The target is a toxin from Rheinheimera, or possibly one domain of it: MLTLQLSEQSKEDLTVIADFTLAEFGEYQAYIYYQQLLKMFDLLCTQPLLGKDCSDIRTGVRRIVHRSHCIYYRVKGDTLLILRILSRWQDPLAKLR

The starting binder is a nanobody, numbered sequentially along its chain: EVQLVESGGGVVQPGGSLRLSCVASRIPSDNYIIAWYRQTPGNQRDWLATIFFSGTKIYADSVKGRFTVSRDNAKNTVYLQMNSLRPEDTALYYCRDMLTSYWGQGTLVTVSS

Structure prediction before any mutation:
């Protein structure tokens, strides 16, 4: 089982998601969405190959879609590193350089 | 290893107040997303409040307006201020690090005459 780590950019992404979800759907829905997102992180720590290979963006990067967001991550040693959590409608090339 | 320690529980009369503390060892509290839960015997833990990295706070409807979560990074502590307590608030209160799924040991709050 890999150890979860969040990049500084992904921590900011989570903040934006929490604020947006709270504003649009209220507190309980924000809590539920966040819980589901964190459960997805746990799943990736046990099954890191679940995400799709995104070598066209950056070597070693994988992505998985979770509802309205894409989680971009890679494995580094025994660490699952969450790189970005972007809206499904954002351009990943502009965000992942 | 991250360790969370709750404290501040006790016995209080209806209408009273308590402040619970959740101290995070070894790492500044602004590196956590901390949620408060409570549990009565035979039931699942109920979510109460969450404080995010930015200080954004969300509350369950059952406690909104009565409970306030806050963070003091200098002390690596997250607080739950509980006001206007009712007998139904009697429970074991837990804090949880949402990123690592670690739980504290719980602190007992009893609201009774």
């Amino acid at each position: 089982m890999l150890t979860l780590q969040l990049s500084e950019q992904s921590k900011e992404d989570l903040t934006v998601i929490a604020d947006f979800t709270l504003a649009e759907f209220g507190e309980y829905q924000a809590y539920i969405y966040y819980q589901q997102l964190l459960k997805m992180f746990d799943l990736l720590c046990t099954q890191p190959l679940l995400g799709k290979d995104c070598s066209d963006i950056r070597t070693g990067v994988r992505r998985i879609v979770h509802r309205s967001h894409c989680i971009y991550y890679r494995v580094k040693g025994d660490t699952l590193l969450i790189l970005r959590i972007l809206s499904r409608w954002q351009d990943p090339l502009a965000k992942l350089r | 290893e991250v360790q969370l320690v709750e404290s501040g529980g006790g016995v209080v009369q209806p209408g009273g107040s308590l402040r619970l503390s959740c101290v995070a060892s070894r790492i500044p509290s602004d590196n956590y997303i901390i949620a408060w839960y409570r549990q009565t015997p035979g039931n699942q833990r109920d979510w109460l409040a969450t404080i995010f990295f930015s200080g954004t706070k969300i509350y369950a409807d059952s406690v909104k307006g009565r409970f306030t979560v806050s963070r003091d990074n200098a002390k690596n502590t997250v607080y739950l201020q509980m006001n206007s307590l009712r007998p139904e608030d009697t429970a074991l209160y837990y804090c949880r690090d949402m990123l690592t799924s670690y739980w504290g040991q719980g602190t007992l709050v009893t609201v009774s005459s």

Every structure here is computed, and every effect on binding is a prediction from the modelled interface, not a measurement.

## Round 1

What is the expected affinity change for the binder's K57→H + Y59→N + R96→S variant? A decrease.

In CDR2, position 59 keeps its backbone hydrogen bond to target E27. Position 57 stops grazing E27, and CDR3 position 96 stops grazing target Q35. These small losses do not single out a culprit. The starting design remains the current lead.

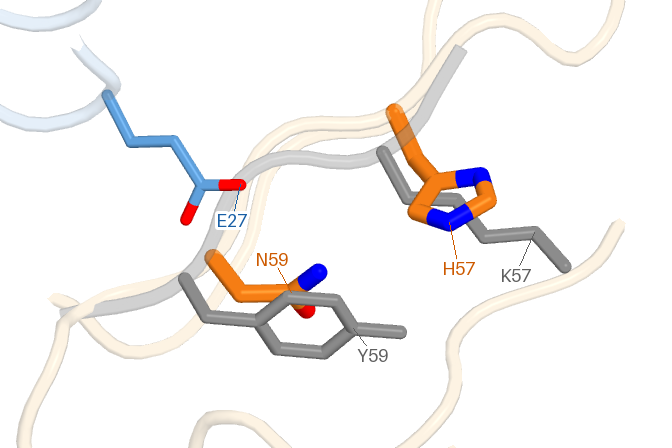
Y59→N and K57→H near target E27, with old side chains gray, new ones orange and target residues blue. Only one of the repeated predictions is pictured each time, with dashes for its possible hydrogen bonds; some don't hold up in repeat predictions, and the text doesn't count them.

## Round 2

Does F52→G + Y59→F + L99→F raise predicted binding? No, it lowers it sharply.

The variant has no reliable placement on the target. Glycine removes the CDR2 ring that lay against target A18 and Y34, while phenylalanine adds bulk where CDR3 met target L6. Either could hurt, and the change at 59 cannot be cleared.

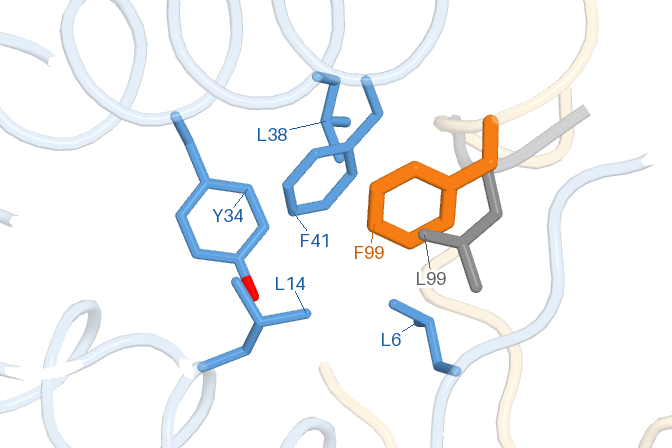
L99→F, overlaid on the earlier pose, with target L6, L14, Y34, L38 and F41.

## Round 3

True or false: I34→M should boost affinity. False; predicted affinity stays level.

Neither side chain at this CDR1 position holds a contact with the target. Binder M98 slips off target Q35, apparently at little cost. We keep the current lead.

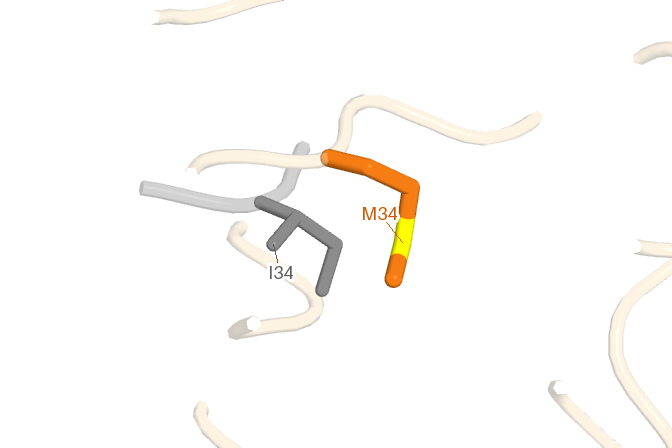
I34→M, with no target residue close enough to draw.

## Round 4

Is D30→S + I34→M + M98→D predicted to bind more strongly or more weakly? More strongly, and it becomes the current lead.

In CDR3, methionine 98 rested against target Q35 and L38. Aspartate keeps the L38 contact and both packs against and hydrogen-bonds to target Y34, whose hydroxyl suits a carboxylate. In CDR1, S30 now brushes target K11, while M34 stays uninvolved. The new bond is a plausible cause, but the three mutations share the credit.

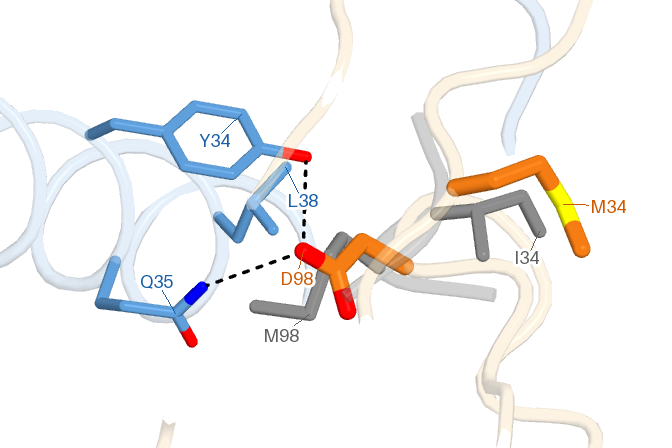
M98→D and I34→M, with target Y34, Q35 and L38.

## Round 5

What should F53→G do to affinity? The prediction is an increase, so we carry it forward.

The phenylalanine leaned on target K11, whereas glycine makes no lasting contact. A lost contact does not explain a gain, though glycine may let CDR2 turn more comfortably.

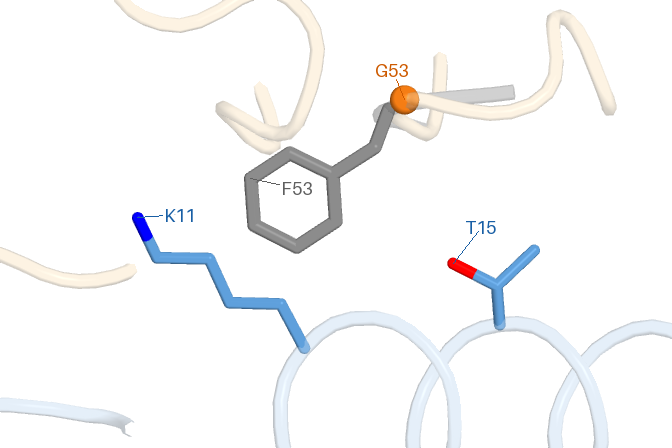
F53→G beside target K11 and T15.

## Round 6

Is D98→W expected to raise binding? No, it lowers it steeply.

Aspartate packed against target Y34 and hydrogen-bonded to it. With tryptophan, no dependable pose emerges. The large ring cannot accept that bond as a carboxylate does, and it probably crowds the site. D98 stays.

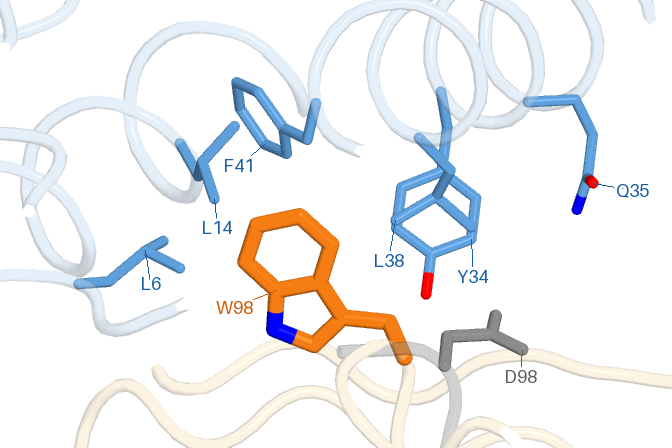
D98→W among target L6, L14, Y34, Q35, L38 and F41.

## Round 7

True or false: N31→Y improves predicted affinity. True, and this is now the current lead.

Binder N31, in CDR1, hydrogen-bonded to target K11 in the starting design, but that bond is already gone. Tyrosine finds no steady partner either, so the contacts leave the gain unexplained.

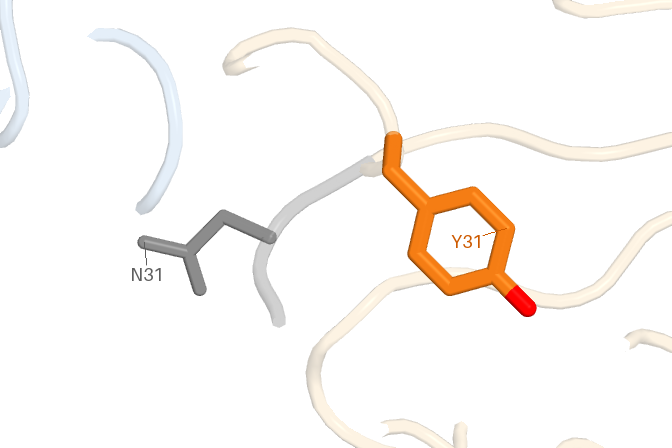
N31→Y, with the old binder overlaid on the new pose and no target residue close enough to draw.

## Round 8

Should we expect stronger or weaker binding from D98→Y? Much weaker.

By now, the aspartate hydrogen-bonds to both target Y34 and Q35. Tyrosine can form hydrogen bonds too, yet the pose becomes uncertain. Since methionine fitted here and neither aromatic does, ring bulk is the likely problem.

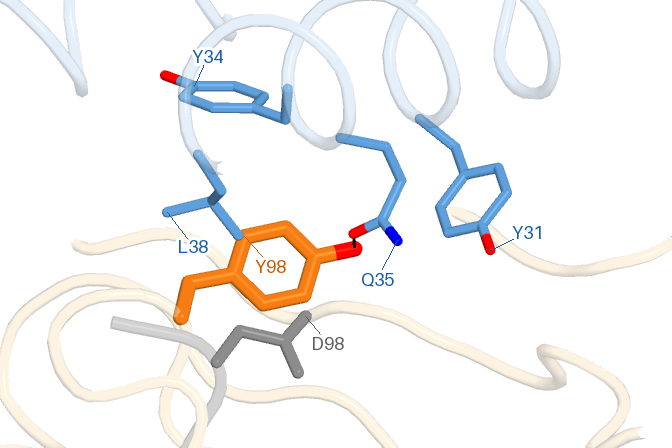
D98→Y with target Y31, Y34, Q35 and L38.

## Round 9

What affinity change is predicted for I58→V? A large decrease.

This CDR2 isoleucine nestles among target L22, A30, Y31 and Y34, a hydrophobic patch on the helices. Valine is only one carbon smaller, yet the binder no longer docks convincingly. Presumably it is too short to fill the space, and we keep isoleucine.

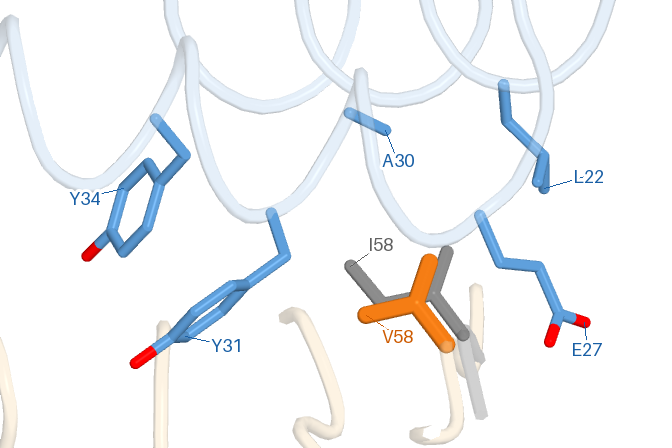
I58→V with target L22, E27, A30, Y31 and Y34.

## Round 10

Does Y32→M raise modelled binding? No, it lowers it greatly.

In CDR1, the tyrosine lies against target K11 and hydrogen-bonds to target T15. Methionine, lacking both ring and hydroxyl, does neither. Binder T50 and I58 also lose hold of target Y34, suggesting that Y32 helps seat the wider interface.

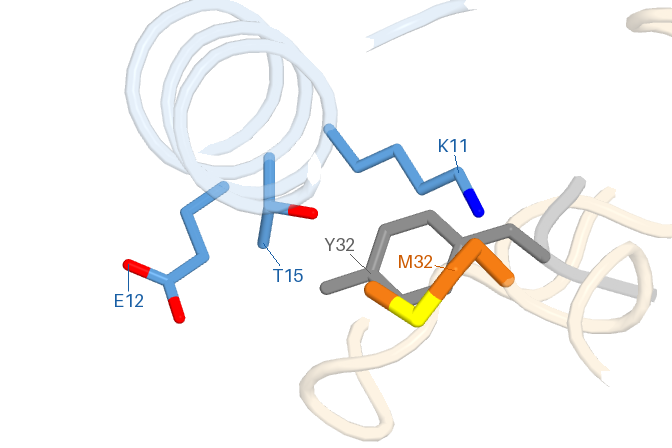
Y32→M near target K11, E12 and T15.

## Round 11

True or false: Y32→A + T56→S + L99→E should boost affinity. False; predicted affinity plunges.

No trustworthy pose remains. Alanine removes the ring that met target K11 and T15, serine trims the threonine bonded to target D19, and glutamate brings charge to the nonpolar contact with target L6. Round 10 makes losing Y32 a suspect, but any of the three may contribute.

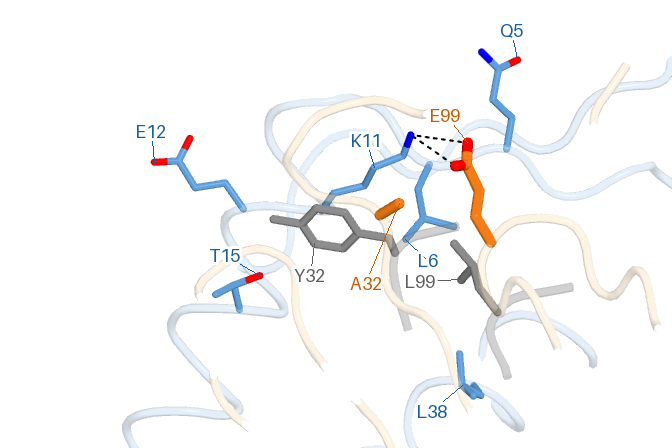
L99→E and Y32→A, with target L6, K11, T15 and L38.

## Round 12

Is predicted binding stronger or weaker with T56→I? Neither; it is about equal.

In CDR2, threonine's hydrogen bond to target D19 gives way to isoleucine packing against the same residue. That bond appears replaceable, but without a gain we keep threonine.

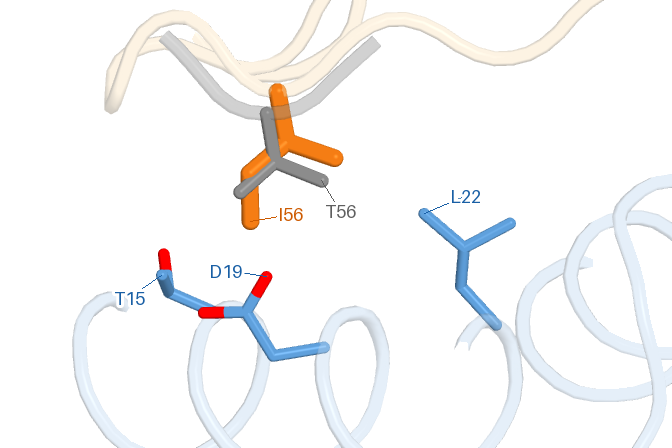
T56→I with target T15, D19 and L22.

## Round 13

What is the expected affinity change for I58→L? An increase, making this the current lead.

Leucine touches the same target residues: L22, A30, Y31 and Y34. It matches isoleucine in size but branches farther from the backbone, which may fit the patch more snugly. Together with valine's result, this suggests that both reach and shape matter.

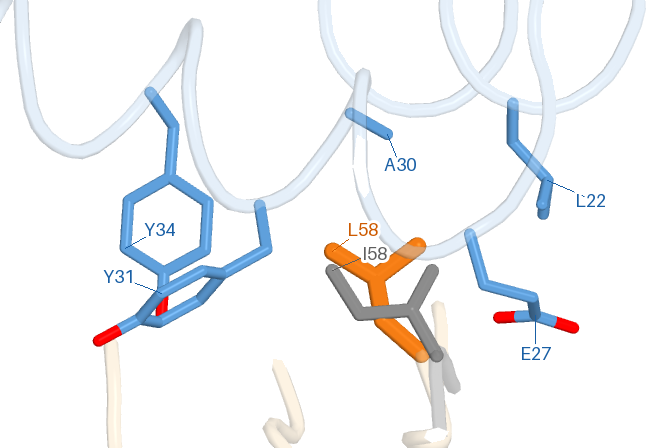
I58→L with target L22, E27, A30, Y31 and Y34.

## Round 14

Is Y32→P + K57→R + L99→I predicted to raise binding? No, it lowers it.

Proline gives up tyrosine's packing on target K11 and its hydrogen bonds to the K11 backbone and T15. R57 still skims target L22 and E27, and I99 still meets target L6. Binder S29, I33 and F52 gain contacts, but T50 releases target Y34 and W47 releases target Y28. Losing Y32 is again the likeliest cause, though it is not isolated here.

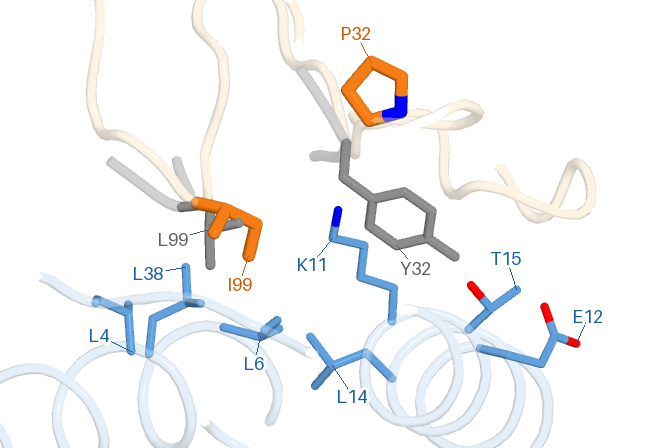
L99→I and Y32→P, with target L6, K11, T15 and L38.

## Round 15

True or false: the binder's Y31→S should boost affinity. False; the prediction hardly moves.

Neither residue makes steady contact with the target. Serine does about as well as tyrosine, so the gain in round 7 probably did not depend on the ring. Tyrosine stays.

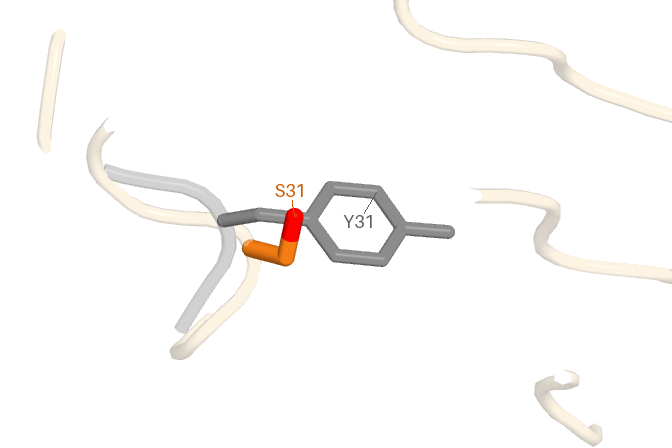
Binder Y31→S, with no target residue close enough to draw.

## Round 16

Is the L99→D variant expected to bind more strongly or more weakly? Far more weakly.

Aspartate trades leucine's packing on target L6 for a backbone hydrogen bond there and a salt bridge to target K11. The pose shifts, however. Despite some new packing, binder Y32 loses its hydrogen bonds to target K11 and T15, and binder Y37 loses its bond to target Y31. The new charge pair seems to pull the binder out of a better arrangement.

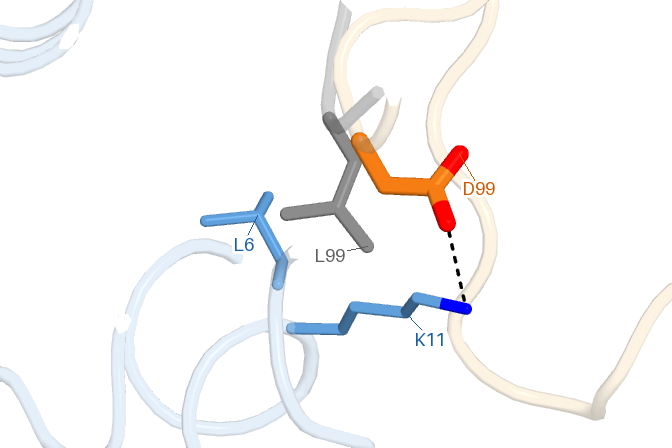
L99→D with target L6 and K11, the old binder overlaid on the new pose.

## What this target wants

The best design comes from round 13 and carries D30→S + N31→Y + I34→M + F53→G + I58→L + M98→D: EVQLVESGGGVVQPGGSLRLSCVASRIPSSYYIMAWYRQTPGNQRDWLATIFGSGTKLYADSVKGRFTVSRDNAKNTVYLQMNSLRPEDTALYYCRDDLTSYWGQGTLVTVSS

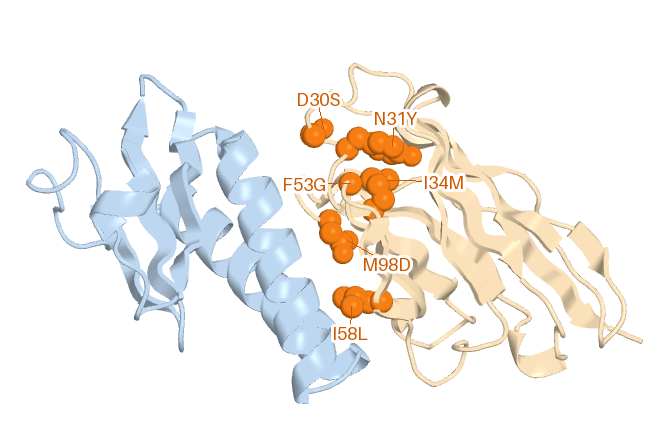
The final complex, with the target pale blue, the binder pale orange and side chains that differ from the start as orange spheres.

Its modelled interface is confident, and its predicted binding is far better than at the start. The predictions favor surrounding target Y34 with binder I33, T50, F52, L58 and D98. Position 58 does best with leucine in the hydrophobic patch, and position 98 with a compact hydrogen-bond acceptor. They also favor tyrosine at 32, reaching target K11 and T15, and leucine at 99 against target L6. The framework contributes too, though it goes unmutated: Y37 and W47 engage target Y31, and K64 pairs with target E27.

Glycine is preferred to phenylalanine at 53, while positions 31, 34 and 56 tolerate some change. The predictions argue against aromatics at 98, shortening 58, removing the tyrosine at 32 and placing an acid at 99, even one that gains a salt bridge.